# Mutating a minibinder against the ATP synthase epsilon chain

The target is the bacterial ATP synthase epsilon chain.

Target sequence: MPEPICPTDGAEKKDLEVADNTITCRLVTPSEELLNEQVVYASVPAWDGLIGFQHGGSPLVSRLGLGKLRLDFPAEAGSGSREYLVEDGFVEMGQNELVILAERAVAAEAIVESEAKAELAEAEARIVPDDAPNKLEAVEQVTRAKERARLKLSMAQGSKSAGI

Starting binder sequence: DRKLEFLMELVKSERELMYEAIKTKDKEFKEFLQKKYLEIMDIAEEVFDIDDDLDEEEKNKKLDKYEARLNKIIEKVKIERAKYQ

The two are predicted to dock like this:
């Protein structure tokens, strides 16, 4: 690590260092822009696995899957992390700007545990007839609904002190 | 790579429509924009799934059709937007 940044009056150095270490992250759905902030790291659930993004990353476009988006924030913003459930859409990285276009997104703190439990119970009760004309697609949709509900439940429970 | 460049164009078009829909106060026009955003997203998913092992002529024929679909959507948005100005 080069010298610590402790200038006696260097506000301009602080601004330059933040710009060098961050990417702009935007999370957008059809209804709203949920986030437009600087982050130091993003873990994005692409269709084929997690992709990590940080300053200086190569240009990339990929399809989103269903999963947990994690954003890590710089010291100037409190050094915390925020999590979102995202489902479907695309992620684009270029010129240190990460844009996540999601069909659905919800912040972890907005997930209500009782609602996630009900969603899971409803998904688990679904039955796909053996003779359905699009049986494979219908089974995939039920599987996806179960996965979504389980993830929501896990995220809601992770926001609380879990007793397990 | 033409597929990647077109995907980036689709994502940009999606983004522009999403922001316009967020800013628009007219409920009917907002709903129209949201529908068109989803149509562009469907195109992007289909383009992403184009088999990379096809020869270039076949890939280009598929991309030509998707570009025509995008252009139609953009034109419909232009026409509809004029009704709300």
């Amino acid at each position: 690590m080069p010298e610590p940044i402790c200038p006696t009056d260097g506000a301009e150095k602080k601004d330059l260092e933040v710009a060098d270490n961050t990417i702009t992250c935007r999370l957008v759905t059809p209804s709203e822009e949920l986030l437009n902030e600087q982050v130091v790291y993003a873990s994005v659930p692409a269709w084929d696995g997690l992709i990590g993004f940080q300053h200086g990353g190569s240009p990339l476009v990929s399809r989103l899957g269903l999963g947990k988006l994690r954003l890590d924030f710089p010291a100037e913003a409190g050094s915390g992390s925020r999590e979102y459930l995202v489902e479907d859409g695309f992620v684009e990285m270029g010129q240190n700007e990460l844009v996540i276009l999601a069909e659905r997104a919800v912040a972890a703190e907005a997930i209500v545990e009782s609602e996630a439990k009900a969603e899971l119970a409803e998904a688990e009760a679904r039955i796909v007839p053996d003779d359905a004309p699009n049986k494979l697609e219908a089974v995939e949709q039920v599987t996806r609904a179960k996965e979504r509900a389980r993830l929501k439940l896990s995220m809601a429970q992770g926001s609380k002190s879990a007793g397990i | 790579d033409r597929k990647l460049e077109f995907l980036m164009e689709l994502v940009k078009s999606e983004r522009e429509l999403m922001y316009e829909a967020i800013k628009t106060k007219d409920k009917e026009f907002k709903e129209f924009l949201q529908k068109k955003y989803l149509e562009i997203m469907d195109i992007a998913e289909e383009v992403f799934d184009i088999d990379d092992d096809l020869d270039e002529e076949e890939k280009n024929k598929k991309l030509d059709k998707y570009e025509a679909r995008l252009n139609k959507i953009i034109e419909k948005v232009k026409i509809e937007r004029a009704k709300y100005q």

All structures and changes in binding described here are computed by a model that assesses predicted interfaces, and none is measured.

1. What do I22L and L38Y together do to the starting binder? The mutant comes out ahead in the prediction and becomes the baseline. In the binder's first helix, L22 rests against target S31 and E32, as isoleucine did. In the second, Y38 meets target E103, as leucine did. Among other shifts, binder R15 gains a salt bridge to target E92. Neither mutation can take the credit alone here.

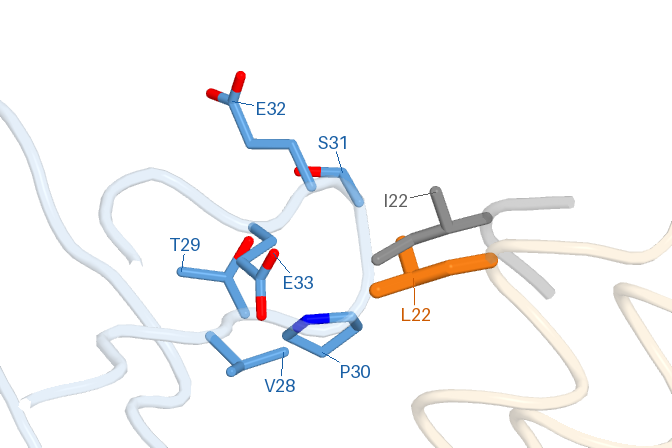
I22L near target S31 and E32, with the old side chain gray, the new one orange and target residues blue. Here and below, any dashes link polar atoms that lie close in one sampled model; the text counts only contacts that most of the models share.

2. Does E45D, in the second helix, make a difference? The prediction puts it about level with the baseline, so E45 stays. Glutamate forms a salt bridge with target R63 and lies against target F90, while the shorter aspartate only grazes them. This suggests that these contacts contribute little.

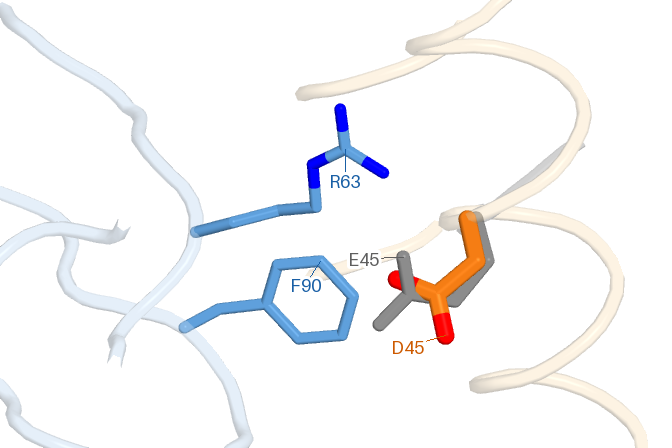
E45D beside target R63 and F90.

3. How does the binder fare with R15W and F48Q? It comes out far behind in the prediction, and both are dropped. In the baseline, R15 pairs with target E92 and touches V99 and L101, while binder F48 sits against target V61, S62, R63 and F90. The mutant cannot be placed reliably on the target. Added bulk at 15 or lost aromatic surface at 48 could be responsible.

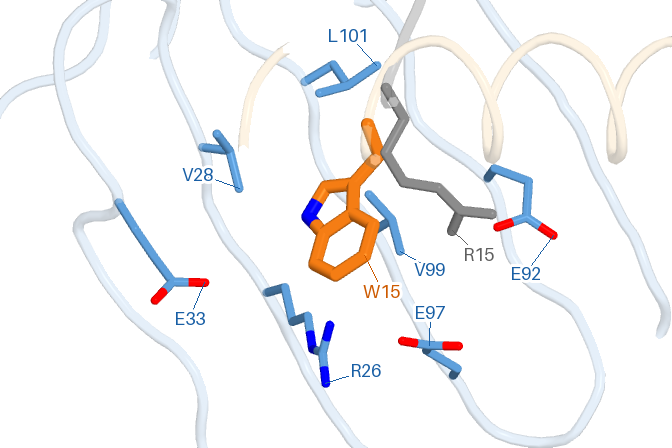
R15W among target R26, E92, V99 and L101.

4. What happens when M18Y accompanies E45D? This pair lands far behind in the prediction and is discarded. No dependable binding arrangement emerges, so the new contacts are unknown. Since E45D alone changes little, suspicion falls on M18Y. Binder M18 fits against target V28, T29, P30 and L101, where a rigid ring may be harder to accommodate than flexible methionine.

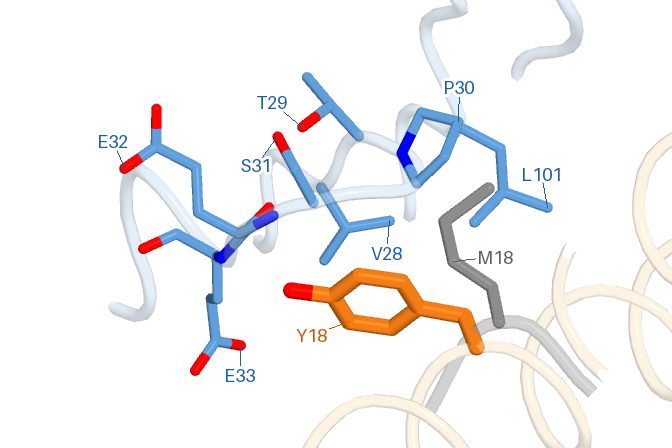
M18Y with target V28, T29, P30 and L101.

5. Where does Y19I, in the first helix, leave the design? It comes out ahead in the prediction, and I19 joins the baseline. Tyrosine hydrogen-bonds to target R26 and E33 and leans on R26 and V28, whereas isoleucine scarcely reaches the latter pair. Binder L4 gains contact with target V61, but binder R15 loses its salt bridge and approaches the similarly charged target R26. These contacts do not readily explain the gain.

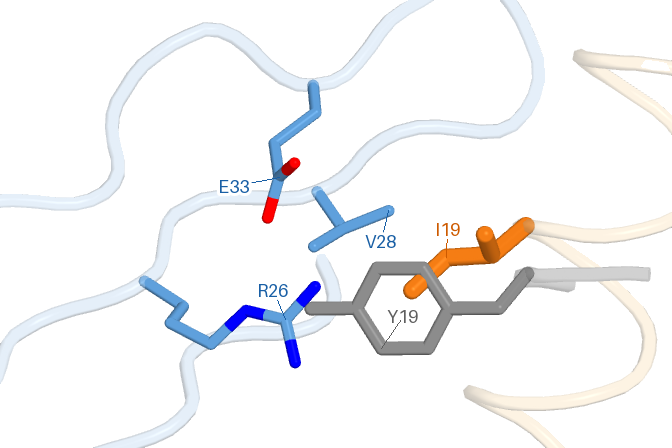
Y19I facing target R26, V28 and E33.

6. What about I19L at the same position? Mutant and baseline are roughly tied in the prediction, and I19 remains. Leucine makes fuller contact with target V28, and binder M18 picks up target L101, but the added nonpolar contact brings no clear benefit.

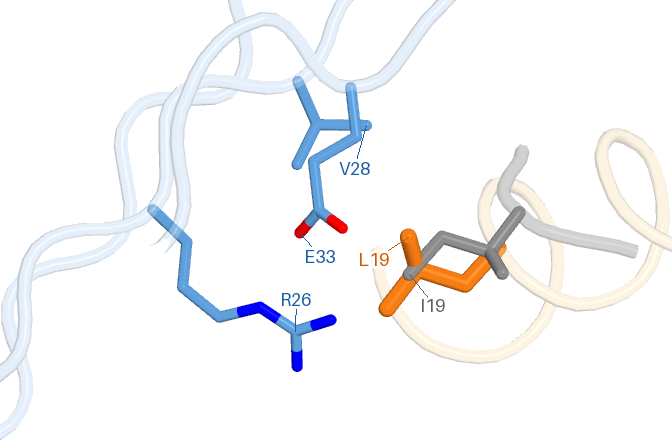
I19L alongside target R26, V28 and E33.

7. How does the first helix respond to E14P? The mutant falls far behind in the prediction and is set aside. Binder E14 lies against target F90 and L101, close to the negative charge of target E103. Proline hardly reaches L101, and binder M18 loses target T29. Proline lacks the backbone NH needed for helical hydrogen bonding, so a distorted helix is a likely cause.

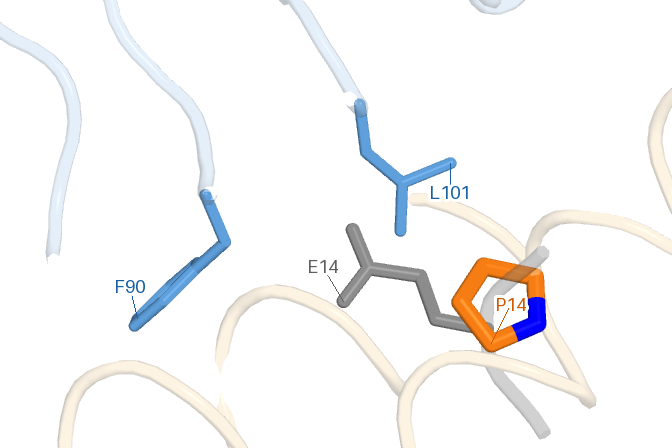
E14P next to target F90 and L101.

8. And what does E14M do there? In the prediction it comes out far ahead, making it the new baseline. Methionine keeps the contact with target L101, though not F90, and carries no charge to repel target E103. Elsewhere, binder L4 gains target P59 and binder M41 regains target E103. Relieving the repulsion with a residue that suits a helix plausibly accounts for the gain.

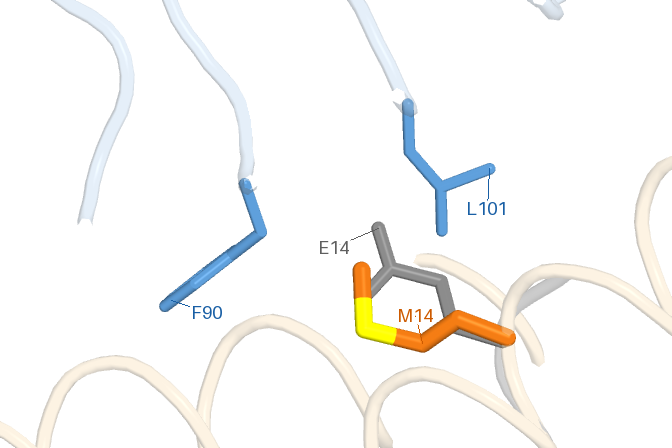
E14M next to target F90 and L101.

9. With M14 in place, what is the effect of E45D? The predicted result is essentially unchanged, so the baseline keeps E45. Here glutamate only rests on target F90. Aspartate keeps that contact and adds a salt bridge and a backbone hydrogen bond with target R63. The cost of taking these polar groups out of water may offset their attraction.

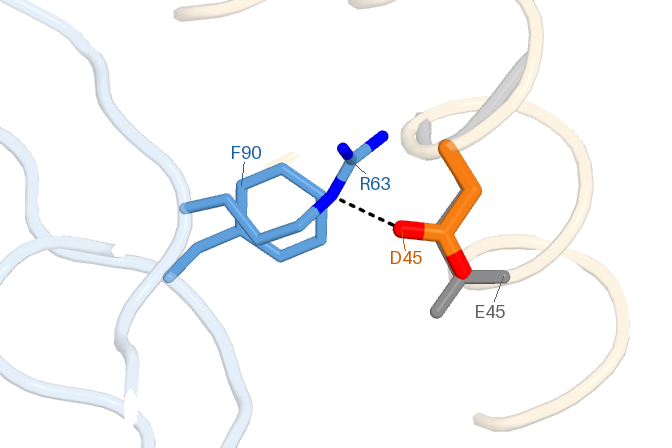
E45D with target R63 and F90.

10. Does M8R, in the first helix, shift the outcome? It finishes about even in the prediction and is not adopted. Binder M8 touches target P59, V61 and E92. Arginine gives up P59, keeps the others and forms a salt bridge with E92, perhaps a fair trade of nonpolar contact for charge pairing.

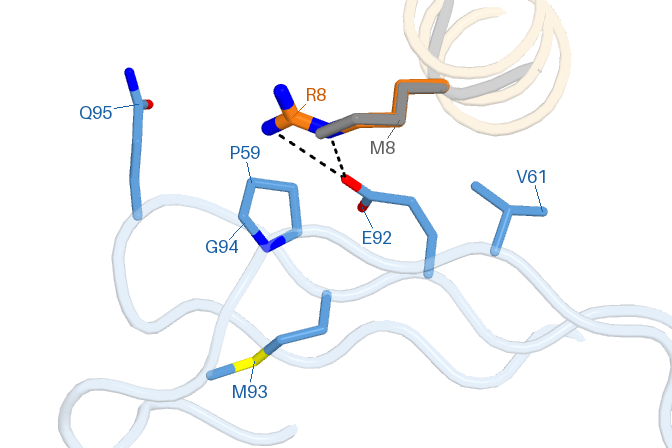
M8R near target P59, V61 and E92.

11. What comes of combining M8F and F48L? The prediction places this mutant far behind, and neither mutation is kept. F8 retains methionine's partners and extends to target M93 and G94. Binder L48 still meets target R63 but exchanges W47 and S62 for F90, while binder V11 loses target L101. Either the larger side chain at 8 or the smaller one at 48 may disturb the fit.

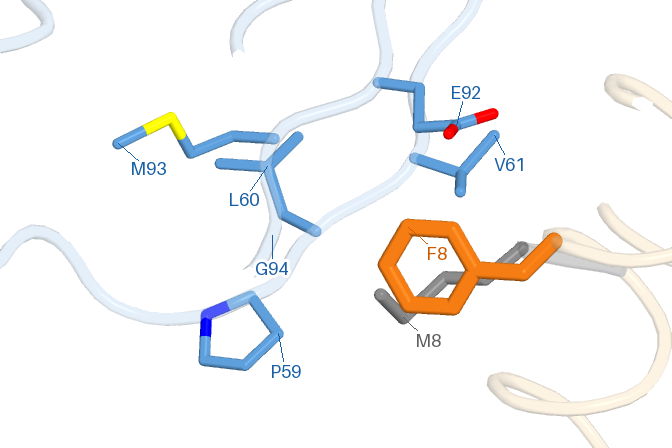
M8F among target P59, V61, E92, M93 and G94.

12. How do V11I and F48H perform together? They come out far behind in the prediction, leaving the baseline intact. Like valine, I11 contacts target F90, E92 and L101. Binder H48 keeps target W47 and R63 and swaps S62 for F90, while binder M8 and M41 lose target P59 and F90, respectively. Histidine may be too polar, or isoleucine too bulky, but the pairing leaves this open.

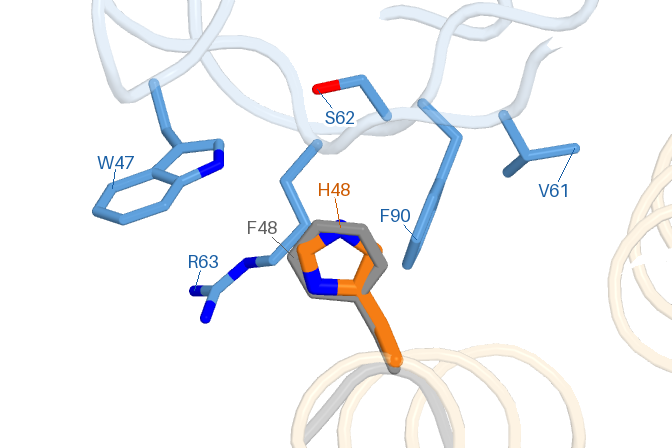
F48H with target W47, S62, R63 and F90.

13. What does M14V change? Very little in the prediction, where it runs level with the baseline, and M14 is retained. Both side chains touch target L101, although several contacts elsewhere shift. Their similar showing suggests that position 14 benefits from losing the acid, with no special need for methionine, provided the helix is preserved.

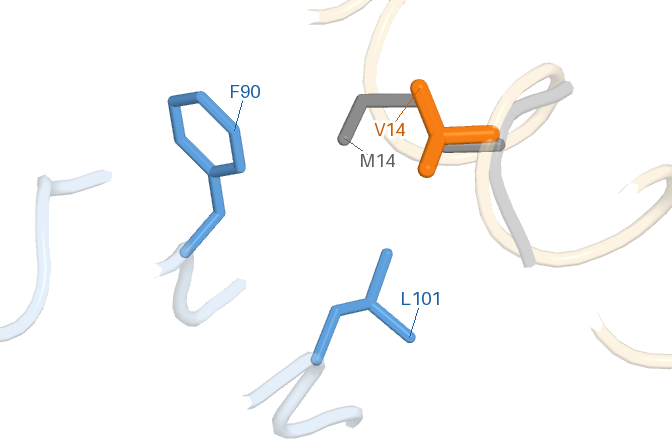
M14V beside target F90 and L101.

14. What if Y38L restores the starting residue in the second helix? The mutant ends up far behind in the prediction, so Y38 stays. In this baseline, tyrosine both lies against target E103 and hydrogen-bonds to it. Leucine has no hydroxyl to donate that bond and touches target P30 instead. Binder L4 and M8 also lose target P59. This single mutation shows that Y38 matters in the model, probably by anchoring the helix at E103.

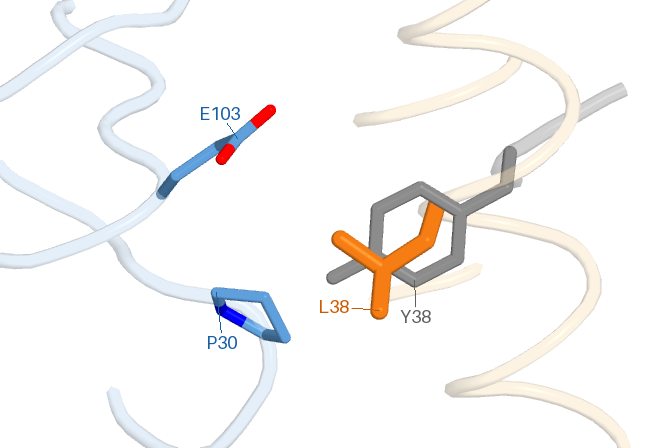
Y38L near target P30 and E103.

15. How does Y38L fare when L22I comes with it? Far behind is again where the prediction puts it, and the baseline stands. Binder I22 keeps target E32 but loses S31, L38 finds no stable partner, and binder Y37 loses its hydrogen bond to target E103. Removing Y38 could explain the loss by itself, so the effect of position 22 remains uncertain.

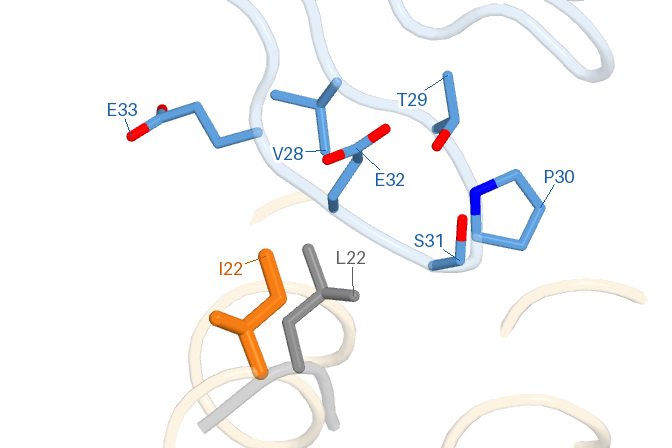
L22I alongside target S31 and E32.

16. What results from L4F with M18N, both in the first helix? The pair comes out far behind in the prediction and is not carried forward. F4 meets target P59, L60 and V61, just as leucine does. Binder N18 keeps target V28 and hydrogen-bonds to the backbone of T29, but loses methionine's close fit against T29 and P30. A shorter, polar residue may cover this patch poorly, though L4F could also contribute.

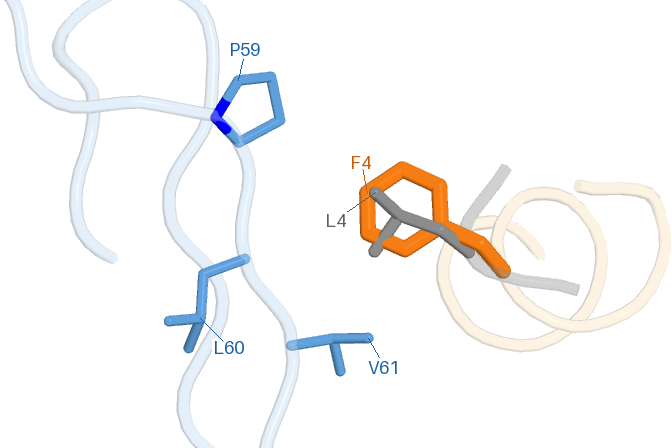
L4F facing target P59, L60 and V61.

The best design is mutant 8, which carries E14M, Y19I, I22L and L38Y and comes out far ahead of the starting binder in the prediction.

Final binder sequence: DRKLEFLMELVKSMRELMIEALKTKDKEFKEFLQKKYYEIMDIAEEVFDIDDDLDEEEKNKKLDKYEARLNKIIEKVKIERAKYQ

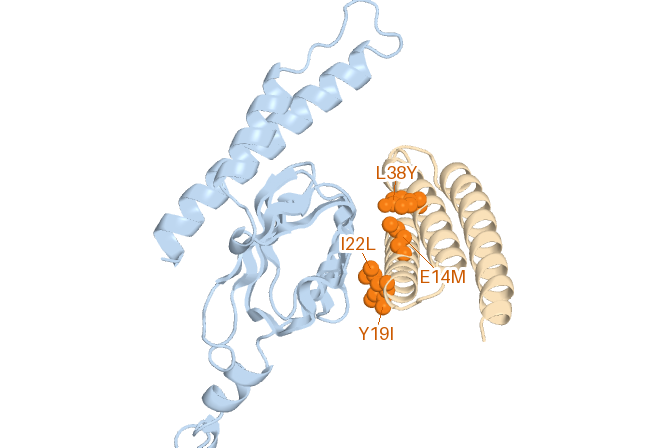
The final complex, with the target pale blue, the binder pale orange and the side chains that differ from the start as orange spheres.

The predictions favor a largely nonpolar binder face laid across the target's strands. On the first helix, L4, L7 and M8 cover the target stretch from P59 to V61, V11 and M14 meet target L101, and M18 and L22 follow target V28 through E32. On the second, M41 and A44 meet target F90, F48 lies against target W47, S62 and R63, and Y37 and Y38 hydrogen-bond to target E103.

The clearest predicted preferences lie around target E103: tyrosine at binder position 38, and an uncharged residue such as methionine or valine at 14, avoiding glutamate and proline. At 19, isoleucine or leucine is favored over tyrosine. Keeping M18 and F48 looks prudent, since every mutant replacing either falls far behind, although each also carries a second mutation. Extra salt bridges from binder positions 8 and 45 offer no clear predicted advantage.